Design review of an antibody Fv against a Wolbachia leucine-rich repeat protein

The target was a leucine-rich repeat domain-containing protein from an unclassified Wolbachia, and the sequence used may represent only one domain of it.

Target sequence: MLHLNDNKISDEGAKALANGKLTSFTSLNLGKNNISDEGVKELSKLTNLTSLNLSNNNIGDEGVKELSKLTNLTSLNLSFSCIFP

Starting Fv, heavy (VH) and light (VL) chains: VH: DVQLQESGPSLVKPSQTLSLTCSVTGDVDDDEPWSWIRKFPGNRLEYMGYVDNEGDAYYNPSLKSRISITRDTSKNQYYLDLNSVTTEDTATYYCANYDLDYWGQGTLVTVSA VL: DIVLTQSPATLSVTPGNSVSLSCRASQSVLIFLHWYQQKSHESPRLLIKYERIRESGIPSRFSGSGSGTDFTLSINSVETEDFGMYFCQQSKRRNYTFGGGTKLEIK

This is the structural model for those sequences.
């Protein structure tokens, strides 16, 4: 379990996590950060994730659609993350 | 684990205010909003609204002029007031967390003269 | 409001057989569609959240599928404890709405 919640992580930080590819983690907590659709697109590359917390971020419809690529998820938290006009 | 328990009167007269309390125990998250839902006779469920960790509330538009949802964080208690009730407000009332994954056992409130 | 229409209203099944319950939304809810079970004199119990994510402790015979406007709850090899009401619920909007329910009963 990688705990990165409440750390002001941006889309660039999400991109760095996705490209760093630590093969040992399948569980990622990114709650209370500054992640948007662009960050979610990068995180969707981590197809081995089984648990993802994205609560309290800034994710729109396009970011939510990218989450369908994470077919191994058994746990997902999107509380307070979806801000839509 | 979190446990929720609704309490209040089981019988309310028309035109009065229905007042219920939700008591929350266990691993309570002070940041989590808490919801009220009711189930009418005939199995129809209606979301009533929530109160957030700052005491700000959201209300179902159909109830907006009659409803108040409030909290006392020091007691982990959450309150529902529904004004000017009629027999159409007869229902089982539930409290739940924001994501509706923890529910109380429900309390039947009958509105009758 | 987003209207959720569940069908059928009642589904009679012999234990051991499999069933599918339908929920249709009046507009897209993306993945924000959740399934609940409610037995007589009990509170609703969350089975599936975000269309397909099974809650902890829920048997693997329950699964969810669909997307956008058309959603299905499947119960593989129904057991006697599965009889009761099933509701879908959307959280795409803050004004959450519920389907009218499907009653699963013994044939």
């Amino acid at each position: 379990m990688l705990h990165l919640n409440d750390n002001k992580i941006s889309d660039e930080g999400a991109k760095a996590l996705a490209n760093g590819k630590l093969t040992s983690f399948t569980s990622l907590n990114l709650g209370k950060n500054n992640i948007s659709d662009e960050g979610v697109k990068e995180l969707s590359k981590l197809t081995n994730l089984t648990s993802l917390n994205l609560s309290n971020n800034n994710i729109g419809d396009e970011g939510v659609k990218e989450l369908s690529k994470l077919t191994n998820l058994t746990s997902l938290n999107l509380s307070f993350s979806c801000i839509f006009p | 684990d979190v446990q929720l328990q609704e309490s209040g009167p089981s019988l309310v007269k028309p035109s009065q205010t229905l007042s219920l309390t939700c008591s929350v125990t266990g691993d309570v998250d002070d940041d989590e909003p808490w919801s009220w839902i009711r189930k009418f006779p005939g199995n129809r469920l209606e979301y009533m609204g929530y109160v957030d960790n700052e005491g700000d509330a959201y209300y179902n538009p159909s109830l907006k002029s009659r409803i108040s949802i409030t909290r006392d964080t020091s007691k982990n208690q959450y309150y529902l007031d529904l004004n000017s009730v009629t027999t159409e407000d007869t229902a089982t009332y539930y409290c739940a967390n924001y994501d509706l994954d923890y529910w109380g056992q429900g309390t039947l409130v009958t509105v009758s003269a | 409001d987003i209207v959720l229409t569940q069908s059928p209203a009642t589904l009679s099944v012999t234990p051991g057989n499999s069933v599918s319950l339908s929920c249709r939304a009046s507009q897209s809810v993306l993945i924000f569609l959740h399934w609940y079970q409610q037995k007589s004199h009990e509170s609703p119990r969350l089975l599936i959240k975000y269309e397909r994510i099974r809650e902890s402790g829920i048997p693997s015979r329950f699964s969810g599928s669909g997307s956008g406007t058309d959603f299905t709850l499947s119960i593989n090899s129904v057991e006697t404890e599965d009889f009761g009401m099933y509701f879908c619920q959307q959280s795409k909007r803050r004004n959450y709405t519920f389907g009218g329910g499907t009653k699963l009963e013994i044939k």

The site lay toward the target's C-terminal end, running from a helix bearing D61, V64 and K65, through a loop at L70 to T74 and a short strand at S75 and L76, into the loop containing L78, S79 and F80. Binder residues are marked heavy or light, and unmarked residues belong to the target. Numbering is sequential along each chain and follows no antibody scheme.

In the starting model, light L30, light I31 and light F32 of CDR-L1 lay against the helix, and light K92 of CDR-L3 formed a salt bridge with D61. Light Y50, light R52 and light I53 of CDR-L2 covered the stretch from L70 to L78. Heavy P33 and heavy Y98 rested on F80, while heavy D99 made a hydrogen bond to S79.

All structures, and all judgements of whether binding rose, fell or held, came from computation and were not measured. Each variant was built on and compared with the best design up to that point, called the parent sequence.

1. With light R52L, the complex was predicted to be far more loosely bound. The arginine in CDR-L2 had donated a hydrogen bond to the backbone of L70, which a leucine side chain cannot do. The variant could not be placed reliably on the target, so its contacts were unknown, but the result suggested that this polar link helped to anchor the loop.

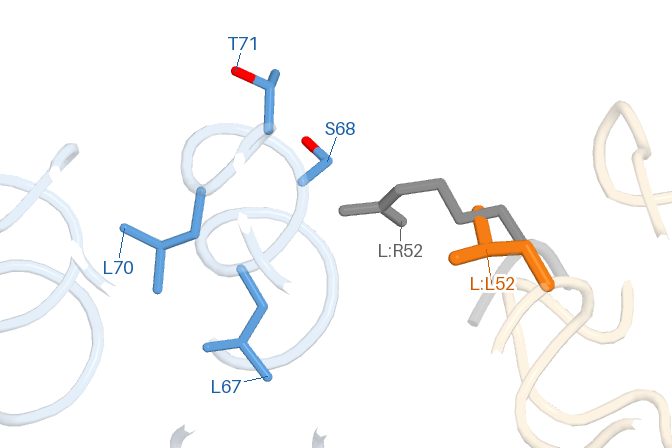
Light R52L is shown near L67, S68, L70 and T71, with the old side chain in gray, the new one in orange and target residues in blue. Each close-up shows one of several predicted models, with close polar atoms joined by dashes; the text goes by what most predictions agree on, which may be fewer bonds.

2. The light F32L + light E51A change seemed to help predicted binding. The phenylalanine in CDR-L1 had contacted V64, L78 and C82, whereas the smaller leucine kept V64 and met F84. Light position 51, in CDR-L2, made no consistent target contact as either glutamate or alanine. Leucine may have fitted this hydrophobic patch better, or removing a charge near the interface may have helped, but neither replacement was tested alone. Both entered the parent sequence.

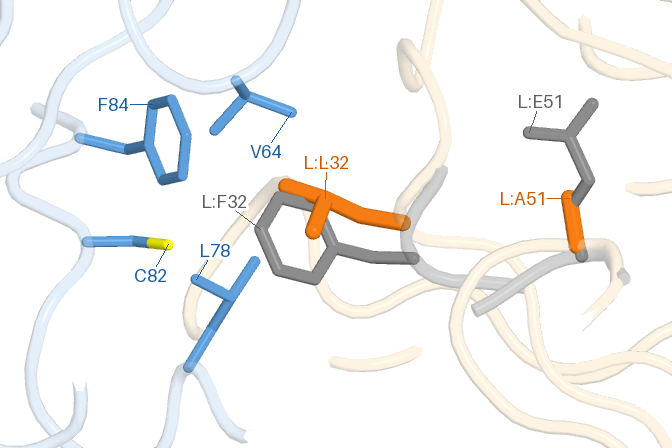
Light F32L + light E51A is shown with V64, L78, C82 and F84.

3. According to the model, heavy P33E likely enhanced binding. This CDR-H1 residue lay against F80 both before and after, so the contacts did not explain the gain. Proline restricts the backbone, and its removal may have let the loop settle more comfortably. The glutamate was carried forward.

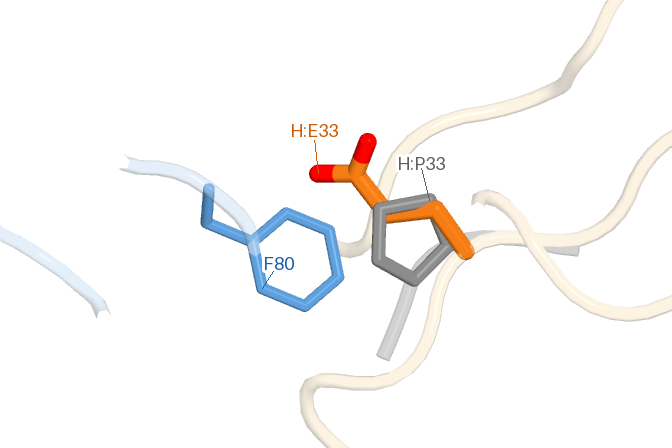
Heavy P33E is shown beside F80.

4. When light R52S was included, the binder was expected to fall far short of the parent sequence. By now the arginine was hydrogen bonded to the backbone of both L70 and L73 and also lay against T71. Serine made no lasting contact. It can donate a hydrogen bond but was presumably too short to reach, which suggested that the position needed length as well as polarity.

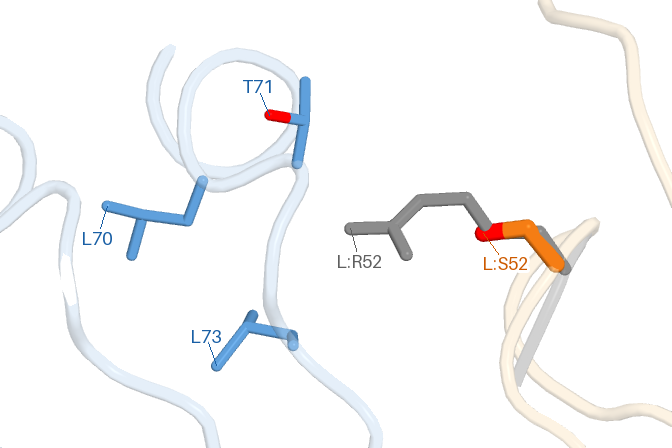
Light R52S is shown with L70, T71 and L73.

5. With light S91D, the modelled complex seemed about as tightly bound as before. Serine and aspartate alike only grazed F84 from CDR-L3. The position was apparently peripheral enough to accept a negative charge without profiting from it, and the serine stayed.

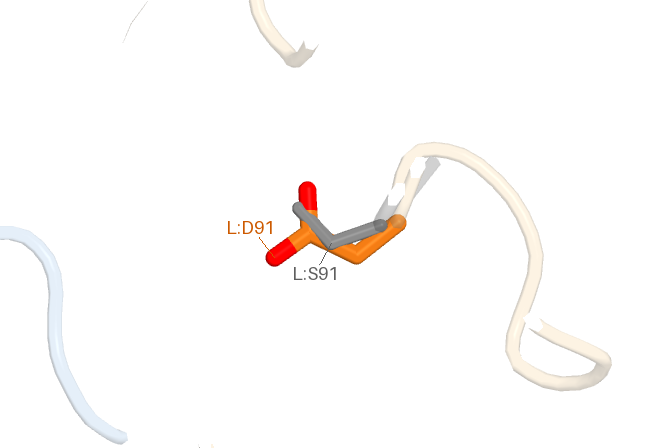
Light S91D is shown with no target residue close enough to be drawn.

6. The heavy E32Y change seemed to hurt predicted binding. The glutamate in CDR-H1 had brushed F80, and the tyrosine formed no stable contact in its place. Heavy D99 also stopped packing against S79. The bulky ring may have disturbed the heavy loops, although such small contact changes explained the decline only weakly.

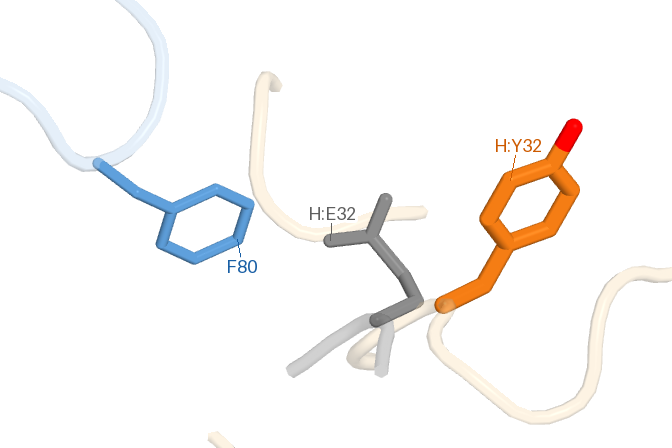
Heavy E32Y is shown near F80.

7. From what the model indicated, light Y50D likely diminished binding by a large margin. The tyrosine in CDR-L2 had covered L76 and L78 and made a hydrogen bond to the L78 backbone. Aspartate kept only the L76 contact, and heavy D99 lost its packing against S79. A short, charged side chain was probably a poor partner for two leucines, since a carboxylate is costly to remove from water.

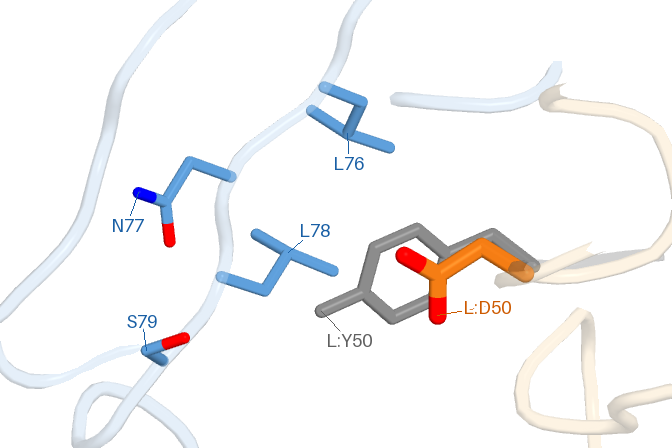
Light Y50D is shown with L76, N77, L78 and S79.

8. With light L30I + light R52H in place, the binder was expected to underperform the parent sequence badly. Isoleucine kept the leucine's contacts with D61, V64 and K65. Histidine only skimmed L73, giving up the arginine's backbone hydrogen bonds and its contact with T71, and a new contact between light I53 and L76 did not compensate. The earlier arginine replacements made light R52H the likelier cause, though this variant could not separate the two.

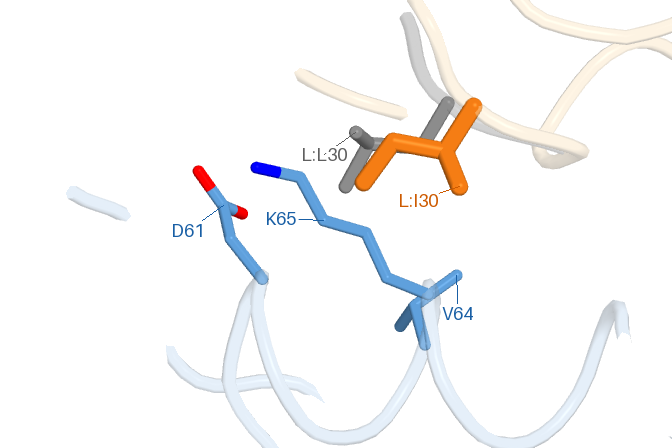
Light L30I is shown against D61, V64 and K65.

9. With light I53A + light K92I, the complex was predicted to be much more loosely bound. The isoleucine had rested on L73, T74 and S75, and the lysine had paired with D61. One replacement removed most of a packing side chain, and the other removed the charge needed for the salt bridge. No dependable binding arrangement emerged, and the loss could not be apportioned between them.

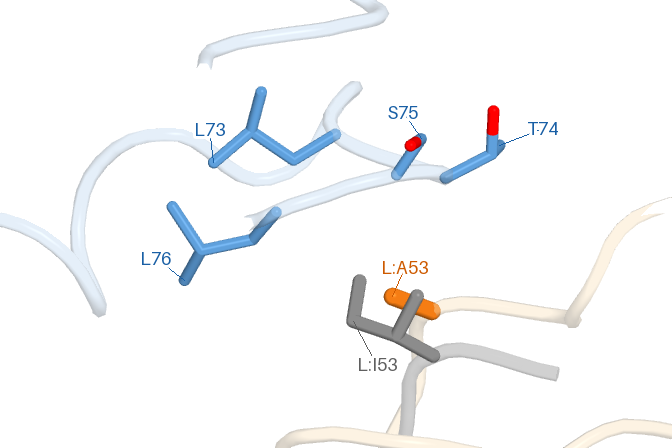
Light I53A is shown with L73, T74, S75 and L76.

10. The light Y50F change seemed to do little to predicted binding. Phenylalanine still covered L76 and L78 but lacked the hydrogen bond to the L78 backbone, and light I53 lost contact with L73. Set beside the aspartate variant, this implied that the ring mattered much more than the hydroxyl. The parent sequence kept its tyrosine.

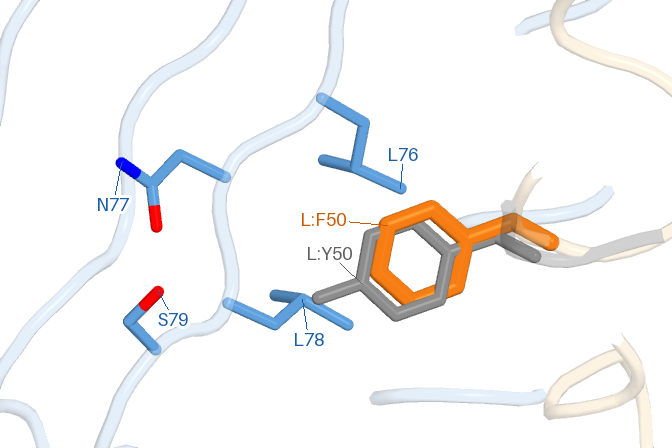
Light Y50F is shown with L76, N77, L78 and S79.

11. By the model's account, light I53V likely weakened binding sharply. Valine, one carbon smaller, held T74 and S75 but no longer reached L73. Neighbouring light R52 also lost its contact with T71 and its hydrogen bond to the L73 backbone. Because the previous variant had shed the light I53 contact with L73 at no evident cost, the disturbance of the arginine was the more plausible explanation.

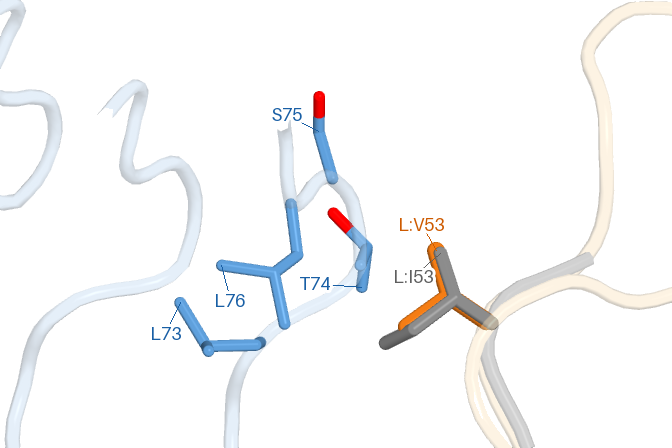
Light I53V is shown with L73, T74, S75 and L76.

12. With heavy Y98S included, the binder was expected to track the parent sequence closely. The tyrosine in CDR-H3 had leaned on F80, which serine scarcely reached. Elsewhere, heavy D31 gained a salt bridge with K32, light I53 exchanged L73 for L76, and heavy D99 lost its packing against S79. Either the ring contributed little or the new contacts offset its removal. The replacement was not adopted.

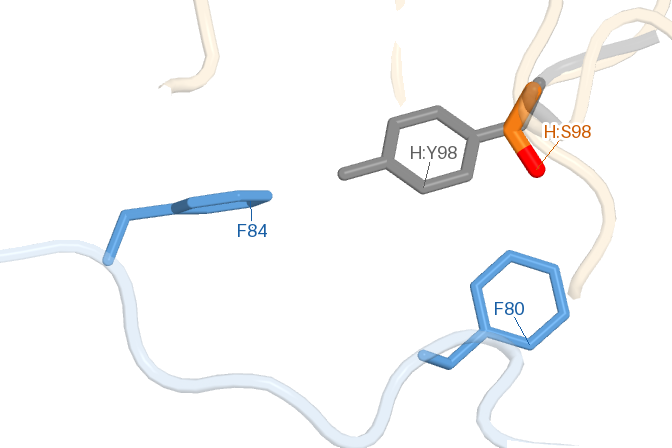
Heavy Y98S is shown near F80 and F84.

13. With light Y50F + light S91G, the modelled complex seemed about as tightly bound as that of the parent sequence. Phenylalanine again kept the packing on L76 and L78 without the hydrogen bond, and glycine, like serine, had only marginal contact with F84. Light I53 shifted from L73 to L76. This agreed with the earlier signs that both hydroxyls were dispensable, and neither replacement was kept.

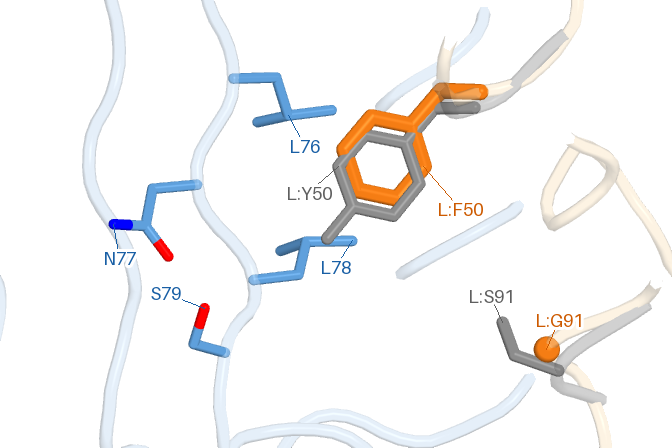
Light Y50F + light S91G is shown with L76, N77, L78 and S79.

14. The light I53Y change seemed to hurt predicted binding greatly. Tyrosine retained L73, T74 and S75 and added L76, but light R52 lost T71 and its hydrogen bond to L73, while light L32 came away from V64. A larger and a smaller side chain had now disrupted the same arginine contacts. Isoleucine therefore appeared to have the right shape to keep CDR-L2 seated, and touching more of the target was not enough.

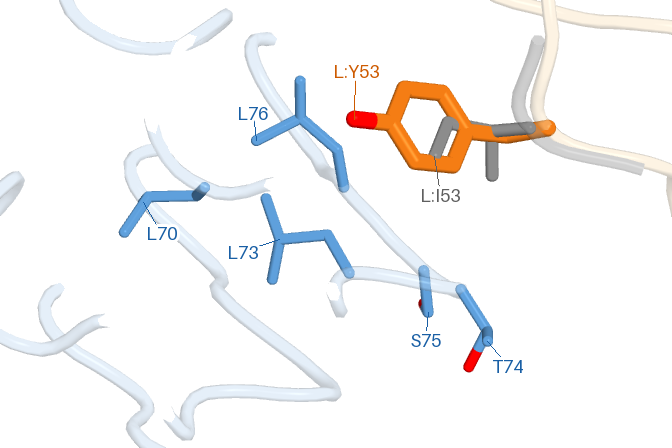
Light I53Y is shown with L70, L73, T74, S75 and L76.

15. From what the model indicated, heavy E33I likely had little effect on binding. Isoleucine lay against F80 as glutamate had, and light L32 regained a contact with F84 that came and went between models. Neither the negative charge nor added hydrophobicity alone seemed decisive here, so the parent sequence was unchanged.

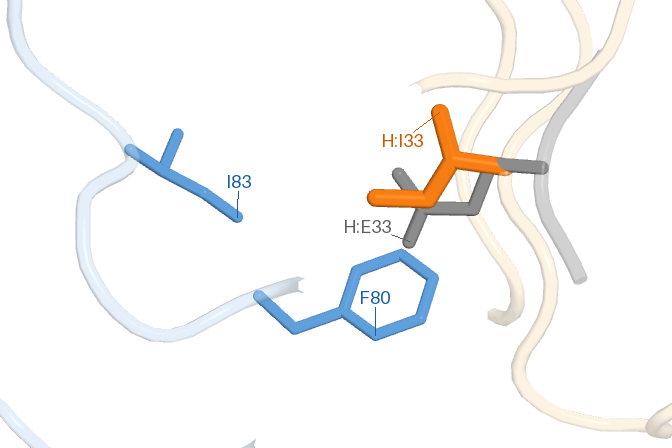
Heavy E33I is shown with F80 and I83.

16. When heavy E33Y was included, the binder was expected to outbind the parent sequence. Tyrosine kept the F80 contact and extended to I83. Around it, heavy Y98 also met I83, light L32 packed against F84, and light R94 reached P85. The broad ring probably bridged F80 and I83 in a way that glutamate and isoleucine had not, helping the target's C-terminal residues to settle against both chains. This variant became the parent sequence.

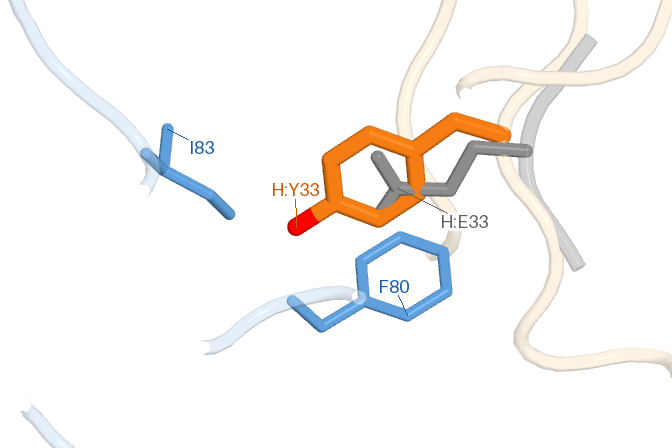
Heavy E33Y is shown with F80 and I83.

17. With heavy N53D + heavy D101E, the complex was predicted to be about as tightly bound as before. Heavy position 53, in CDR-H2, had no persistent target contact as either residue. The longer glutamate in CDR-H3 just reached S79, while heavy Y98 lost contact with I83. Both replacements lay at the margin of the interface, and they were not carried forward.

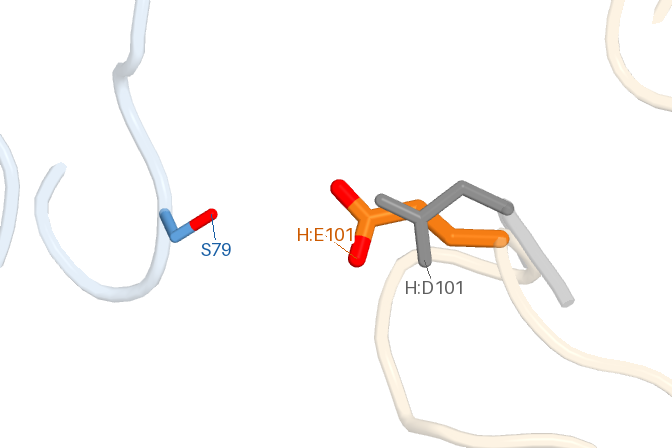
Heavy D101E is shown near S79.

The best design overall was variant 16, which was predicted to bind far better than the starting Fv and had a confidently modelled interface. It differed from the start by light F32L + light E51A + heavy P33Y, the last reached by way of glutamate.

Final sequence: VH: DVQLQESGPSLVKPSQTLSLTCSVTGDVDDDEYWSWIRKFPGNRLEYMGYVDNEGDAYYNPSLKSRISITRDTSKNQYYLDLNSVTTEDTATYYCANYDLDYWGQGTLVTVSA VL: DIVLTQSPATLSVTPGNSVSLSCRASQSVLILLHWYQQKSHESPRLLIKYARIRESGIPSRFSGSGSGTDFTLSINSVETEDFGMYFCQQSKRRNYTFGGGTKLEIK

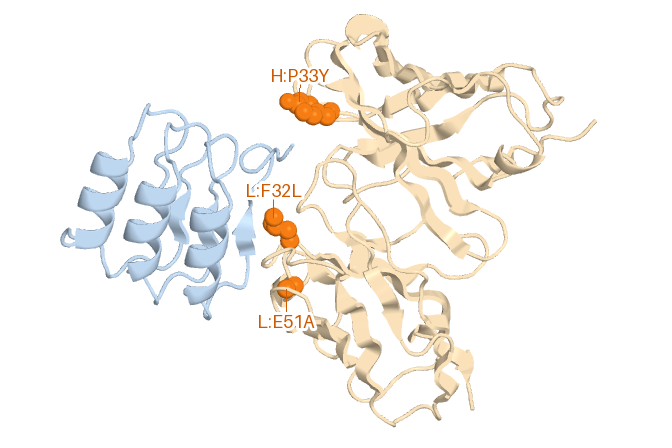
The whole final complex is shown with the target in pale blue, the binder in pale orange and the side chains that differ from the start as orange spheres.

Against this target, the predictions favored above all an intact CDR-L2. Light position 52 called for arginine, with the reach to hydrogen bond to the backbone of L70 and L73, and light position 53 called for isoleucine against L73, T74 and S75. Light position 50 needed an aromatic ring over L76 and L78, either tyrosine or phenylalanine. On the helix, the favored design placed aliphatic side chains at light positions 30 to 32 around V64 and kept light K92 opposite D61. The individual contributions of these residues, and of light A51, were not isolated.

The one gain traceable to a single replacement with new contacts came from tyrosine at heavy position 33, spanning F80 and I83. Light position 91 and heavy positions 53, 98 and 101 tolerated the replacements tried without predicted benefit. The predictions argued against shortening light R52, making light I53 smaller or larger, placing aspartate at light position 50, putting tyrosine at heavy position 32, and keeping proline at heavy position 33.